Interviewer: What surface of the target does the binder cover?

Designer: The target is ribosome-binding factor A from Gloeobacter violaceus. The binder, a 63-residue pair of helices, lies across some of its strands, a neighbouring helix and a long helix near its C-terminus.

Interviewer: The target sequence is: MKTHRPARVGELIKREVSDMLLRGQIKDPRVGAGLVSVTDVEVTGDLRQAKIFVSIFGTPEAQKLTMMALAEVTGFVRQEIGHRIRLRYTPEIAFVQDRSLERGARITRLIDEIRAEEEARAAHKEEGN

The starting binder is: SSKREEIRKLGEELAQNYLDDAKANKQYAKALKDPKYRFYKKVFKEDAKEFMEIHKALMKLLQ

Backbone model:
């Protein structure tokens, strides 16, 4: 039987937490069904800690309230993960708002564009010599 | 030069977004005072530090 790897544990947590959110199983009105979506789960190599990345619909003020509510229900969510997934140790969890994928692509594009400008300028300078 | 100015504006906006997120994560970490949130607080502090480093790198790139 294969042992769980961090990526597989992340996939399992993503599925189960997404199901909890979709079915409205978190009983906090600030965490309403359909307001929070899980976009990714990152698990540490020792499988003791997991970041659960979320996208939250709403105004920035509402998103802050939802983030704090998610922190307050972390114990319940961790307990449900432990019931639904057979793990040697249920990871500690933290909900983190997902801003990194969009911004990562923007920063990569910016770096590439600056490098292209610098290489073009350097080529013209050598050519002019 | 119009393209170079557009690239600069895009970078400045991105750098500001990372600065704002770093500040927000520091506030979240301070709000979590109960010791049961130790891991959660650590995550917010680490993310705030990472976002600040990205902000600084972007500002250096744009000078």
């Amino acid at each position: 039987m294969k042992t769980h790897r961090p990526a597989r544990v992340g996939e399992l947590i993503k599925r189960e937490v997404s199901d909890m959110l979709l079915r409205g199983q978190i009983k906090d009105p600030r965490v309403g069904a359909g307001l929070v979506s899980v976009t990714d789960v990152e698990v540490t190599g020792d499988l003791r800690q997991a970041k659960i990345f979320v996208s939250i619909f709403g105004t920035p003020e509402a998103q802050k309230l939802t983030m704090m509510a998610l922190a307050e229900v972390t114990g319940f969510v961790r307990q449900e993960i432990g019931h639904r997934i057979r793990l040697r140790y249920t990871p500690e969890i933290a909900f983190v708002q997902d801003r990194s994928l969009e911004r990562g692509a923007r920063i990569t594009r910016l770096i590439d564009e600056i490098r292209a400008e610098e290489e073009a300028r350097a080529a013209h300078k050598e050519e002019g010599n | 030069s119009s393209k170079r100015e557009e690239i600069r504006k895009l970078g400045e906006e991105l750098a500001q977004n990372y600065l704002d997120d770093a500040k927000a994560n520091k506030q979240y970490a301070k709000a979590l005072k109960d010791p049961k949130y130790r891991f959660y607080k650590k995550v917010f502090k680490e993310d705030a530090k990472e976002f600040m480093e990205i902000h600084k790198a972007l500002m250096k790139l744009l000078q």

What is the evidence for each comparison?

Designer: The structures, and every verdict on whether binding strengthens, weakens or holds, are computed rather than measured. Each round mutates the binder and is compared with the parent, the best design so far.

Interviewer: What happens with V43A and L61I?

Designer: Both sit in the binder's second helix, V43 against target K51 and A94, and L61 against target I114. Predicted affinity falls. The variant has no reliable pose, so contacts cannot show which mutation is responsible.

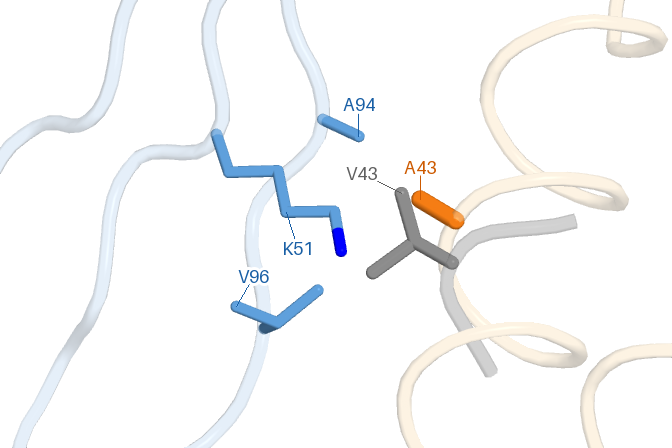
V43A beside target K51, A94 and V96, with the old side chain gray, the new one orange and target residues blue. These views use one predicted model apiece and draw its polar contacts as dashes; a bond that most other predictions lack is treated as absent in the text.

Interviewer: And F39I alone?

Designer: F39, also in the second helix, rests on target strand residues Q49, E92, I93 and A94. The mutation lowers predicted affinity. The new pose is uncertain, but a branched side chain may cover these strands less well than a flat ring.

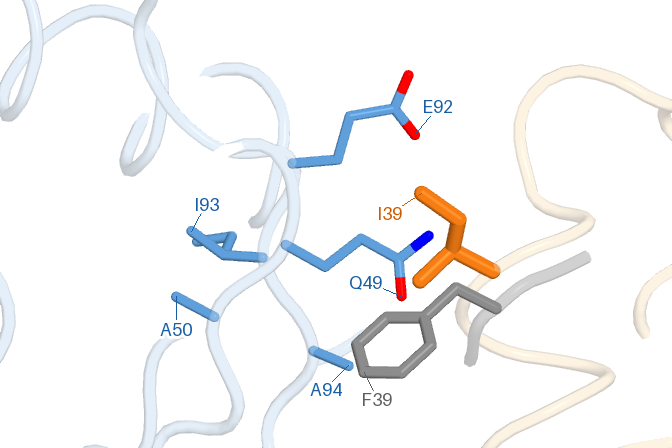
F39I with target Q49, A50, E92, I93 and A94.

Interviewer: What about L14I, Y37S and F39E?

Designer: L14, in the first helix, lies against target R103, R106 and I107. Loop residue Y37 grazes target A71 and E72, and F39 covers the strands. Predicted affinity drops, with no dependable pose. Glutamate near target E92 could be repelled, though its effect is not isolated.

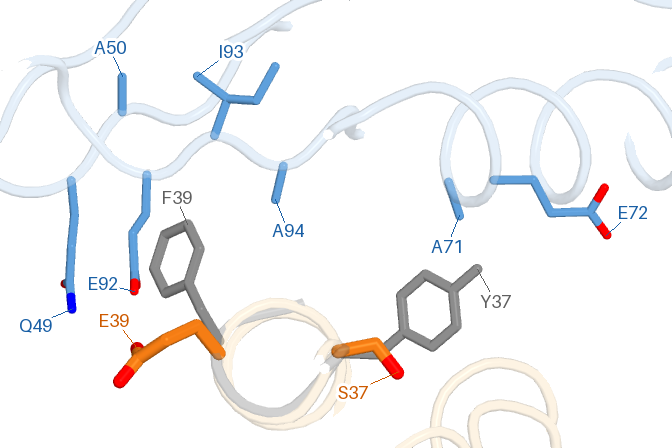
F39E and Y37S laid onto the parent's pose, near target Q49, A71, E72 and E92.

Interviewer: How do Y28A and F44T fare?

Designer: Y28, in the first helix, contacts target K64, and F44, in the second, meets target M67. Together they bring predicted affinity down. The binder cannot be placed with confidence; losing both rings plausibly leaves that target helix less covered.

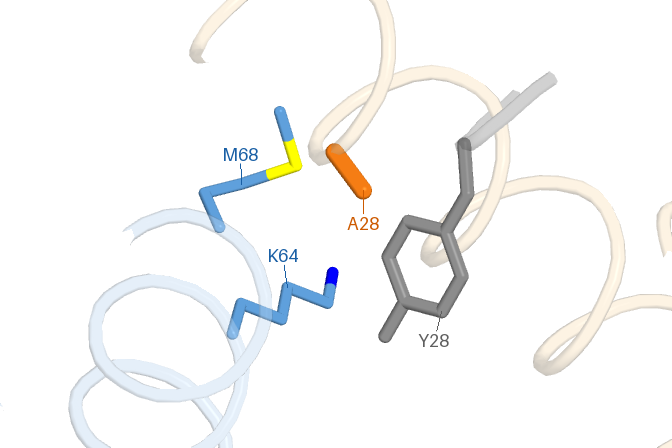
Y28A laid onto the parent's pose, beside target K64 and M68.

Interviewer: And Y28W with V43L?

Designer: These enlarge the side chain on target K64 and the one on target K51 and A94. Predicted affinity falls sharply. Crowding at either site is possible, but there is no trustworthy pose to check.

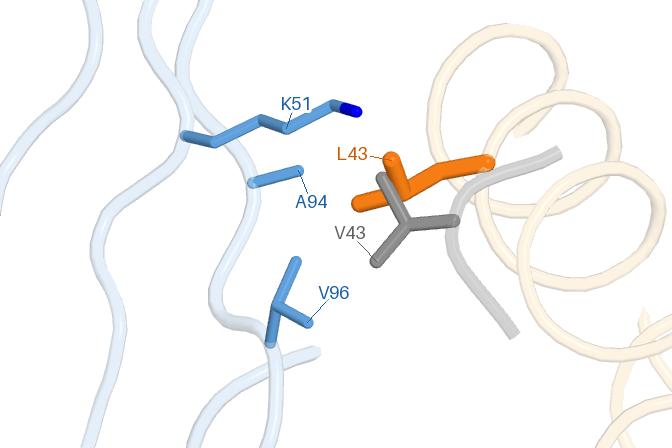
V43L with target K51, A94 and V96.

Interviewer: What do G11F and L61W do?

Designer: G11, in the first helix, only brushes target L110, while L61 rests on target I114. Predicted affinity is essentially unchanged, so the parent stays. F11 reaches target I107, L110, I111 and I114, and W61 still meets I114. Binder A31 gains target M68, while binder L14 loses target R106. The added hydrophobic contact brings no evident net benefit.

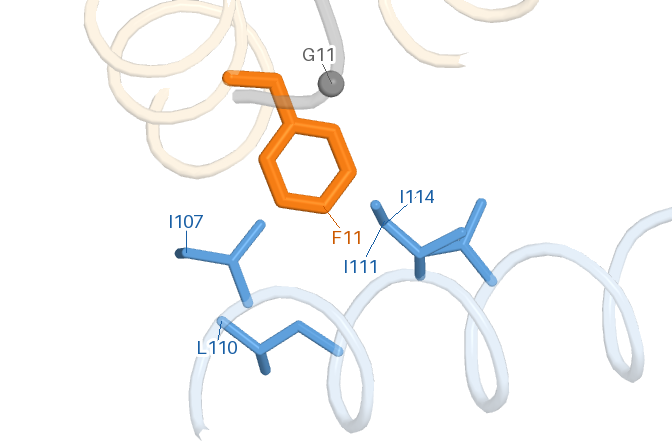
G11F with target I107, L110, I111 and I114.

Interviewer: What about D21Q with F39E?

Designer: D21, in the first helix, forms salt bridges with target R99 and R103, and F39 lies on the strands. Predicted affinity declines. No pose is reliable, but removing either the charge or the ring could account for it.

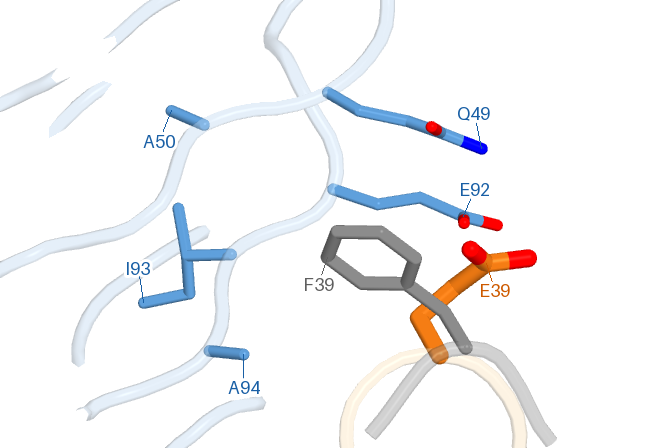
F39E laid onto the parent's pose, near target Q49, E92, I93 and A94.

Interviewer: And Y18F, L19K and Y40L?

Designer: In the first helix, Y18 leans on target R103 and L19 has no steady partner. Y40, in the second, contacts target A71, T74, A94 and F95, and hydrogen-bonds to the F95 backbone. Predicted affinity falls, and the pose is unresolved. Leucine's side chain cannot make that hydrogen bond, which is one possible cause.

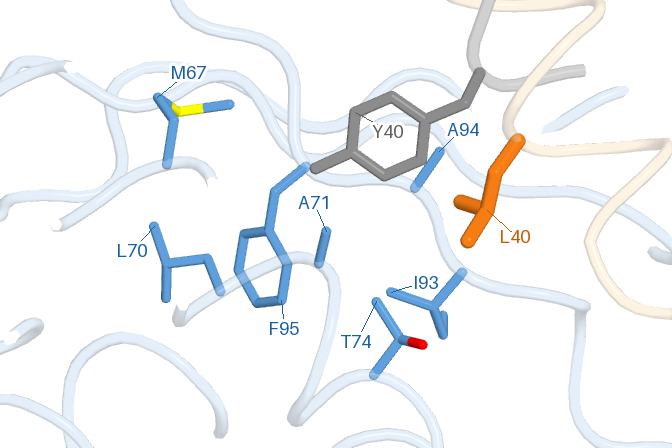
Y40L with target A71, T74, A94 and F95.

Interviewer: What comes of L14M, D21P and F39I?

Designer: L14 sits on the target's long helix, D21 pairs with target R99 and R103, and F39 covers the strands. Predicted affinity is lower, with no convincing pose. F39I is unfavorable alone, and proline may also disrupt the first helix.

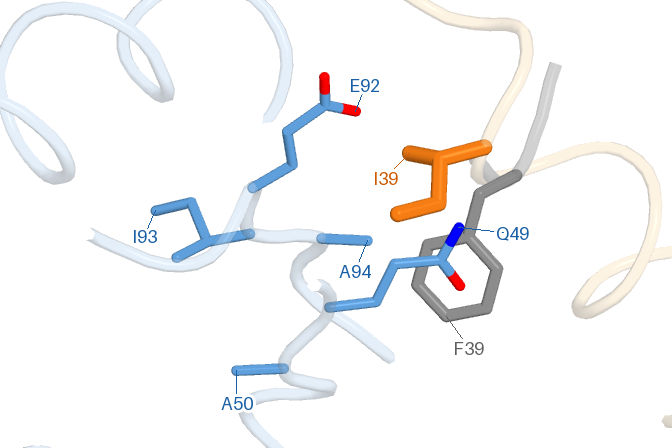
F39I beside target Q49, E92, I93 and A94.

Interviewer: And D21E, F39V and L58F?

Designer: D21 and F39 have those same partners, and L58, in the second helix, skims target L110. Predicted affinity goes down. Without a reliable pose the cause is open, though losing the ring at 39 fits earlier rounds.

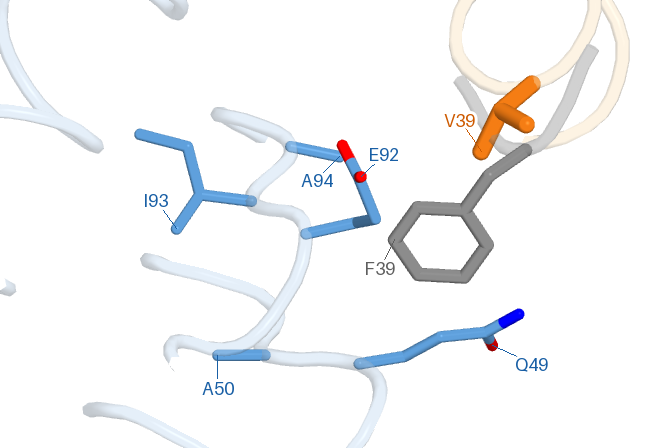
F39V with target Q49, A50, E92, I93 and A94.

Interviewer: What does N17E do?

Designer: N17, in the first helix, hardly reaches target R103 and R106. Predicted affinity rises greatly, and this becomes the parent. E17 forms salt bridges with both arginines, so its extra length, its charge or both probably help. Binder I7 also gains contact with target E117, and binder E46 pairs with target K51.

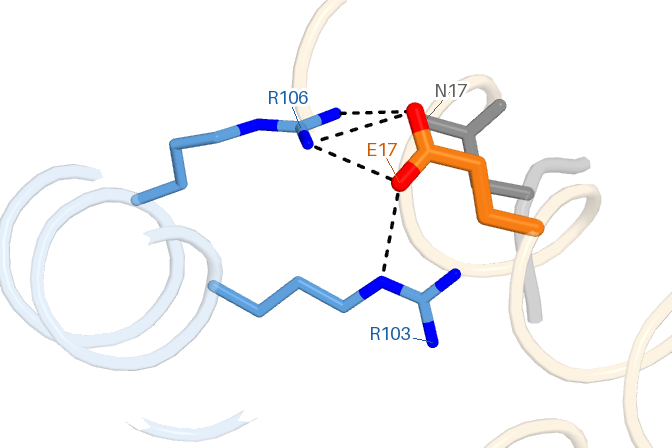
N17E with target R103 and R106.

Interviewer: How about D47L?

Designer: D47, in the second helix, lightly touches target V96. Predicted affinity falls. L47 settles against V96, and binder L10 and D21 gain packing on target R106 and R99 respectively. However, binder I7 and E46 lose the contacts they just gained, which may outweigh the additions.

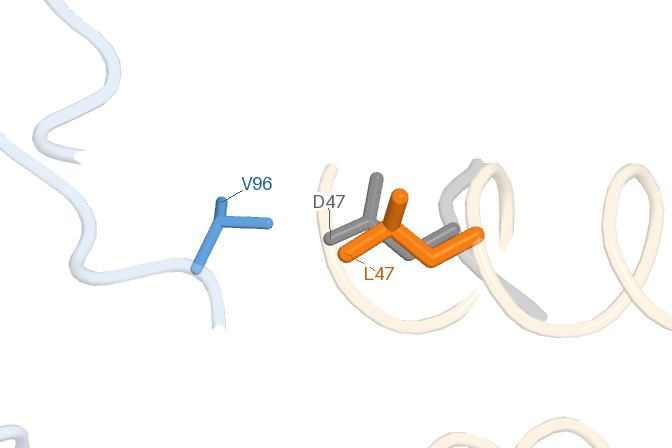
D47L beside target V96.

Interviewer: And L14Q with L62I?

Designer: L14 lies against target R103, R106 and I107, while L62, near the binder's end, grazes target L110. There is a large fall in predicted affinity. Q14 keeps R106 and I107 and hydrogen-bonds to the R103 backbone, I62 stays peripheral, and binder E46 loses its salt bridge. A polar amide may suit leucine's niche poorly, though the mutations are not separated.

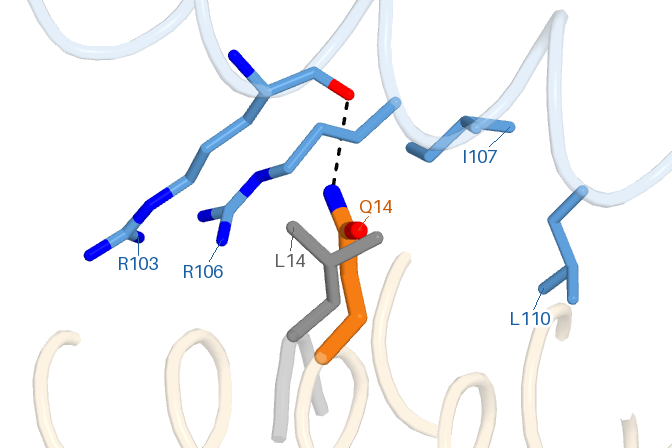
L14Q with target R103, R106, I107 and L110.

Interviewer: What about L10R, D47V and F51N?

Designer: L10, in the first helix, rests on target R109 and L110. In the second, D47 and F51 just brush target V96 and Q97 respectively. Predicted affinity rises, and all three carry forward. R10 forms a salt bridge with target E113 despite the positive R109 nearby, V47 sits against V96, and N51 grazes target R103. The bridge and the valine are plausible contributors, but neither is isolated.

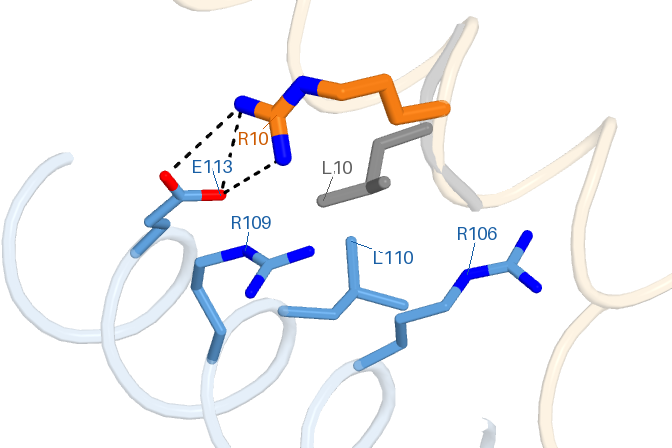
L10R with target R106, R109, L110 and E113.

Interviewer: And Y28I with F44M?

Designer: In this parent, Y28 contacts target K64, M67 and M68, and F44 skims target M67 and F95. The pair raises predicted affinity and joins the parent. I28 keeps both methionines, and M44 lightly touches target F95 and V96. Binder A31 and L32 now meet target M68 and A71, suggesting a closer fit along that helix.

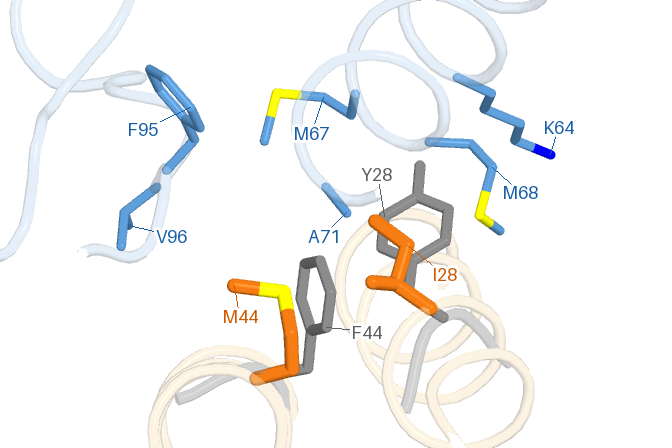
Y28I and F44M with target K64, M67, M68, F95 and V96.

Interviewer: How do R4L, F39V and V43S fare?

Designer: R4, early in the first helix, contacts target E117 near the like-charged R121. F39 spans target Q49, A50, E92, I93 and A94, and V43 meets target K51 and A94. Predicted affinity drops steeply. L4 lies against E117 and R121, but V39 retains only Q49 and E92, and S43 scarcely reaches its partners. Poorer strand coverage is the likely cost.

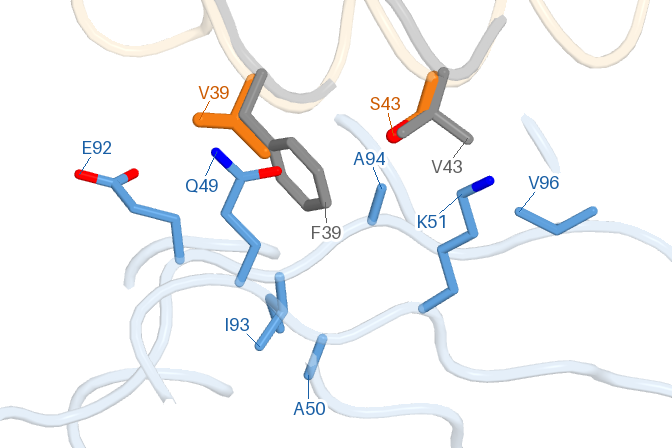
F39V and V43S with target Q49, K51, E92, I93 and A94.

Interviewer: What about E17M and F39V?

Designer: E17 bridges target R103 and R106, close to the negative E102, and F39 spans the strands. Predicted affinity falls. M17 touches both arginines without salt bridges, and V39 again loses target A50, I93 and A94. Either loss could matter.

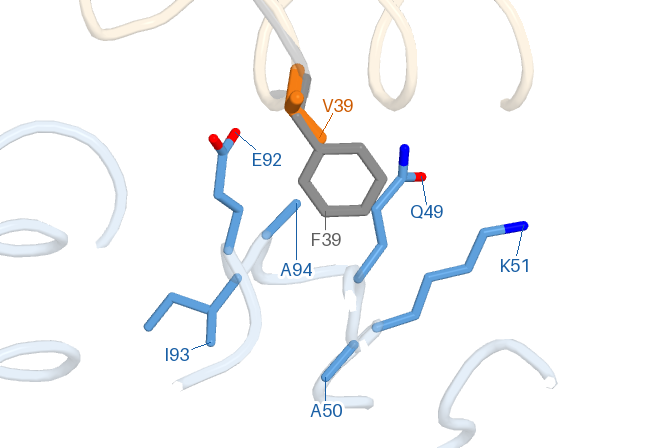
F39V beside target Q49, A50, E92, I93 and A94.

Interviewer: And R4K with E17Q?

Designer: Binder R4 rests on target E117, and binder E17 pairs with target R103 and R106. Predicted affinity holds about level, and the parent stays. K4 loses E117 and remains near target R121, while Q17 hydrogen-bonds to R106. Binder A24 gains target K64 as binder L32 loses target A71. Reach and polar contact may therefore matter more than charge at 17, unless R4K compensates.

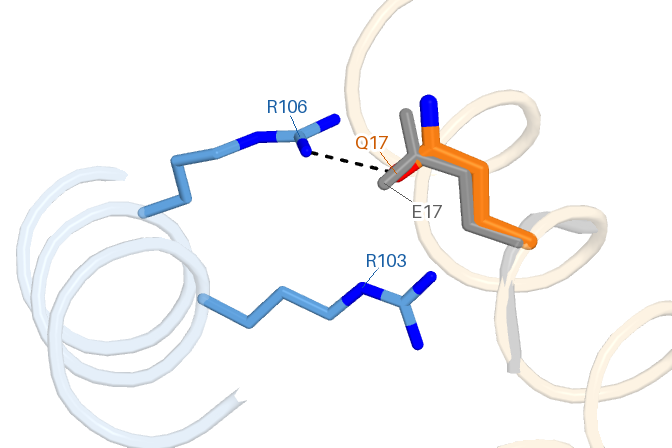
E17Q with target R103 and R106.

Interviewer: What do G11L, L14Y and E17N do?

Designer: All face the target's long helix: G11 brushes L110, L14 lies on R103, R106 and I107, and E17 bridges those arginines. Predicted affinity falls a long way. L11 reaches target L110 and I114, Y14 shifts to target E102, I107 and L110, and N17 only grazes E102. Binder R10 and D21 also lose their bridges to target E113 and R103. Added bulk and a shorter residue 17 may together disrupt the charge pairing.

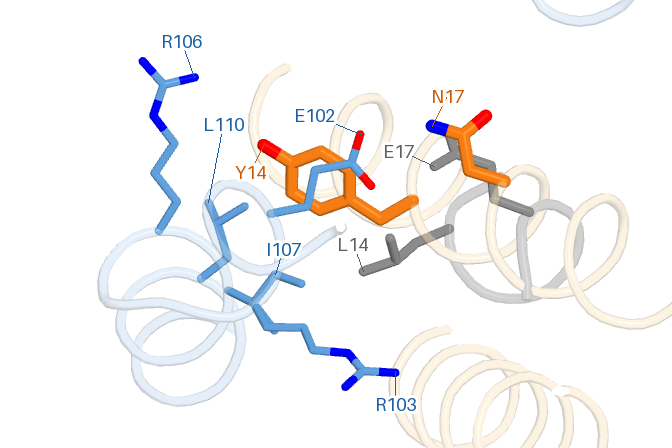
L14Y and E17N with target E102, R103, R106, I107 and L110.

Interviewer: Which design comes out best overall?

Designer: The one carrying L10R, N17E, Y28I, F44M, D47V and F51N. Its predicted affinity is far above the start's, and its interface is modelled with confidence. Its sequence is: SSKREEIRKRGEELAQEYLDDAKANKQIAKALKDPKYRFYKKVMKEVAKENMEIHKALMKLLQ

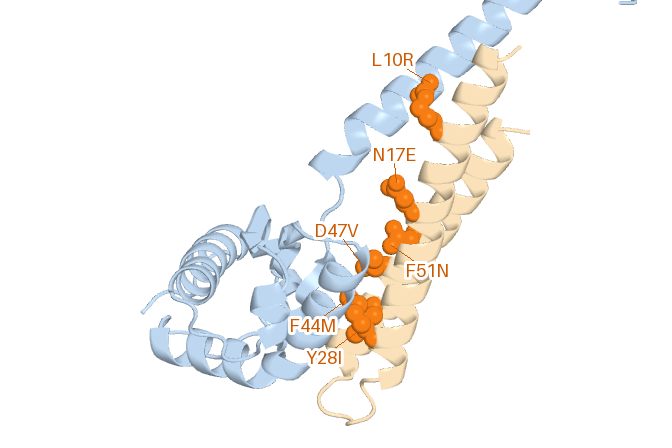
The whole final complex, with the target pale blue, the binder pale orange and side chains that differ from the start as orange spheres.

Interviewer: So what does this target want from a binder?

Designer: Along the target's long helix, the predictions favor leucine at binder position 14, flanked by polar partners for the target's charges. The clearest gain is glutamate at 17, facing target R103 and R106, although glutamine appears tolerated. Binder D21 pairs with target R99 and R103, and binder R10 with target E113.

Over the strands, they favor the binder's F39 ring, Y40 with its hydrogen bond to the target backbone, and compact valines at 43 and 47. Against target M67 and M68, they favor isoleucine at 28, in company with methionine at 44. Most of these preferences rest on combined mutations, so they are tentative.

The predictions argue against giving up the ring at 39 or placing leucine at 47. Less directly, they disfavor a polar or bulky residue at 14, a short one at 17 and resizing 43. Extra hydrophobic contact alone does not reliably raise predicted affinity.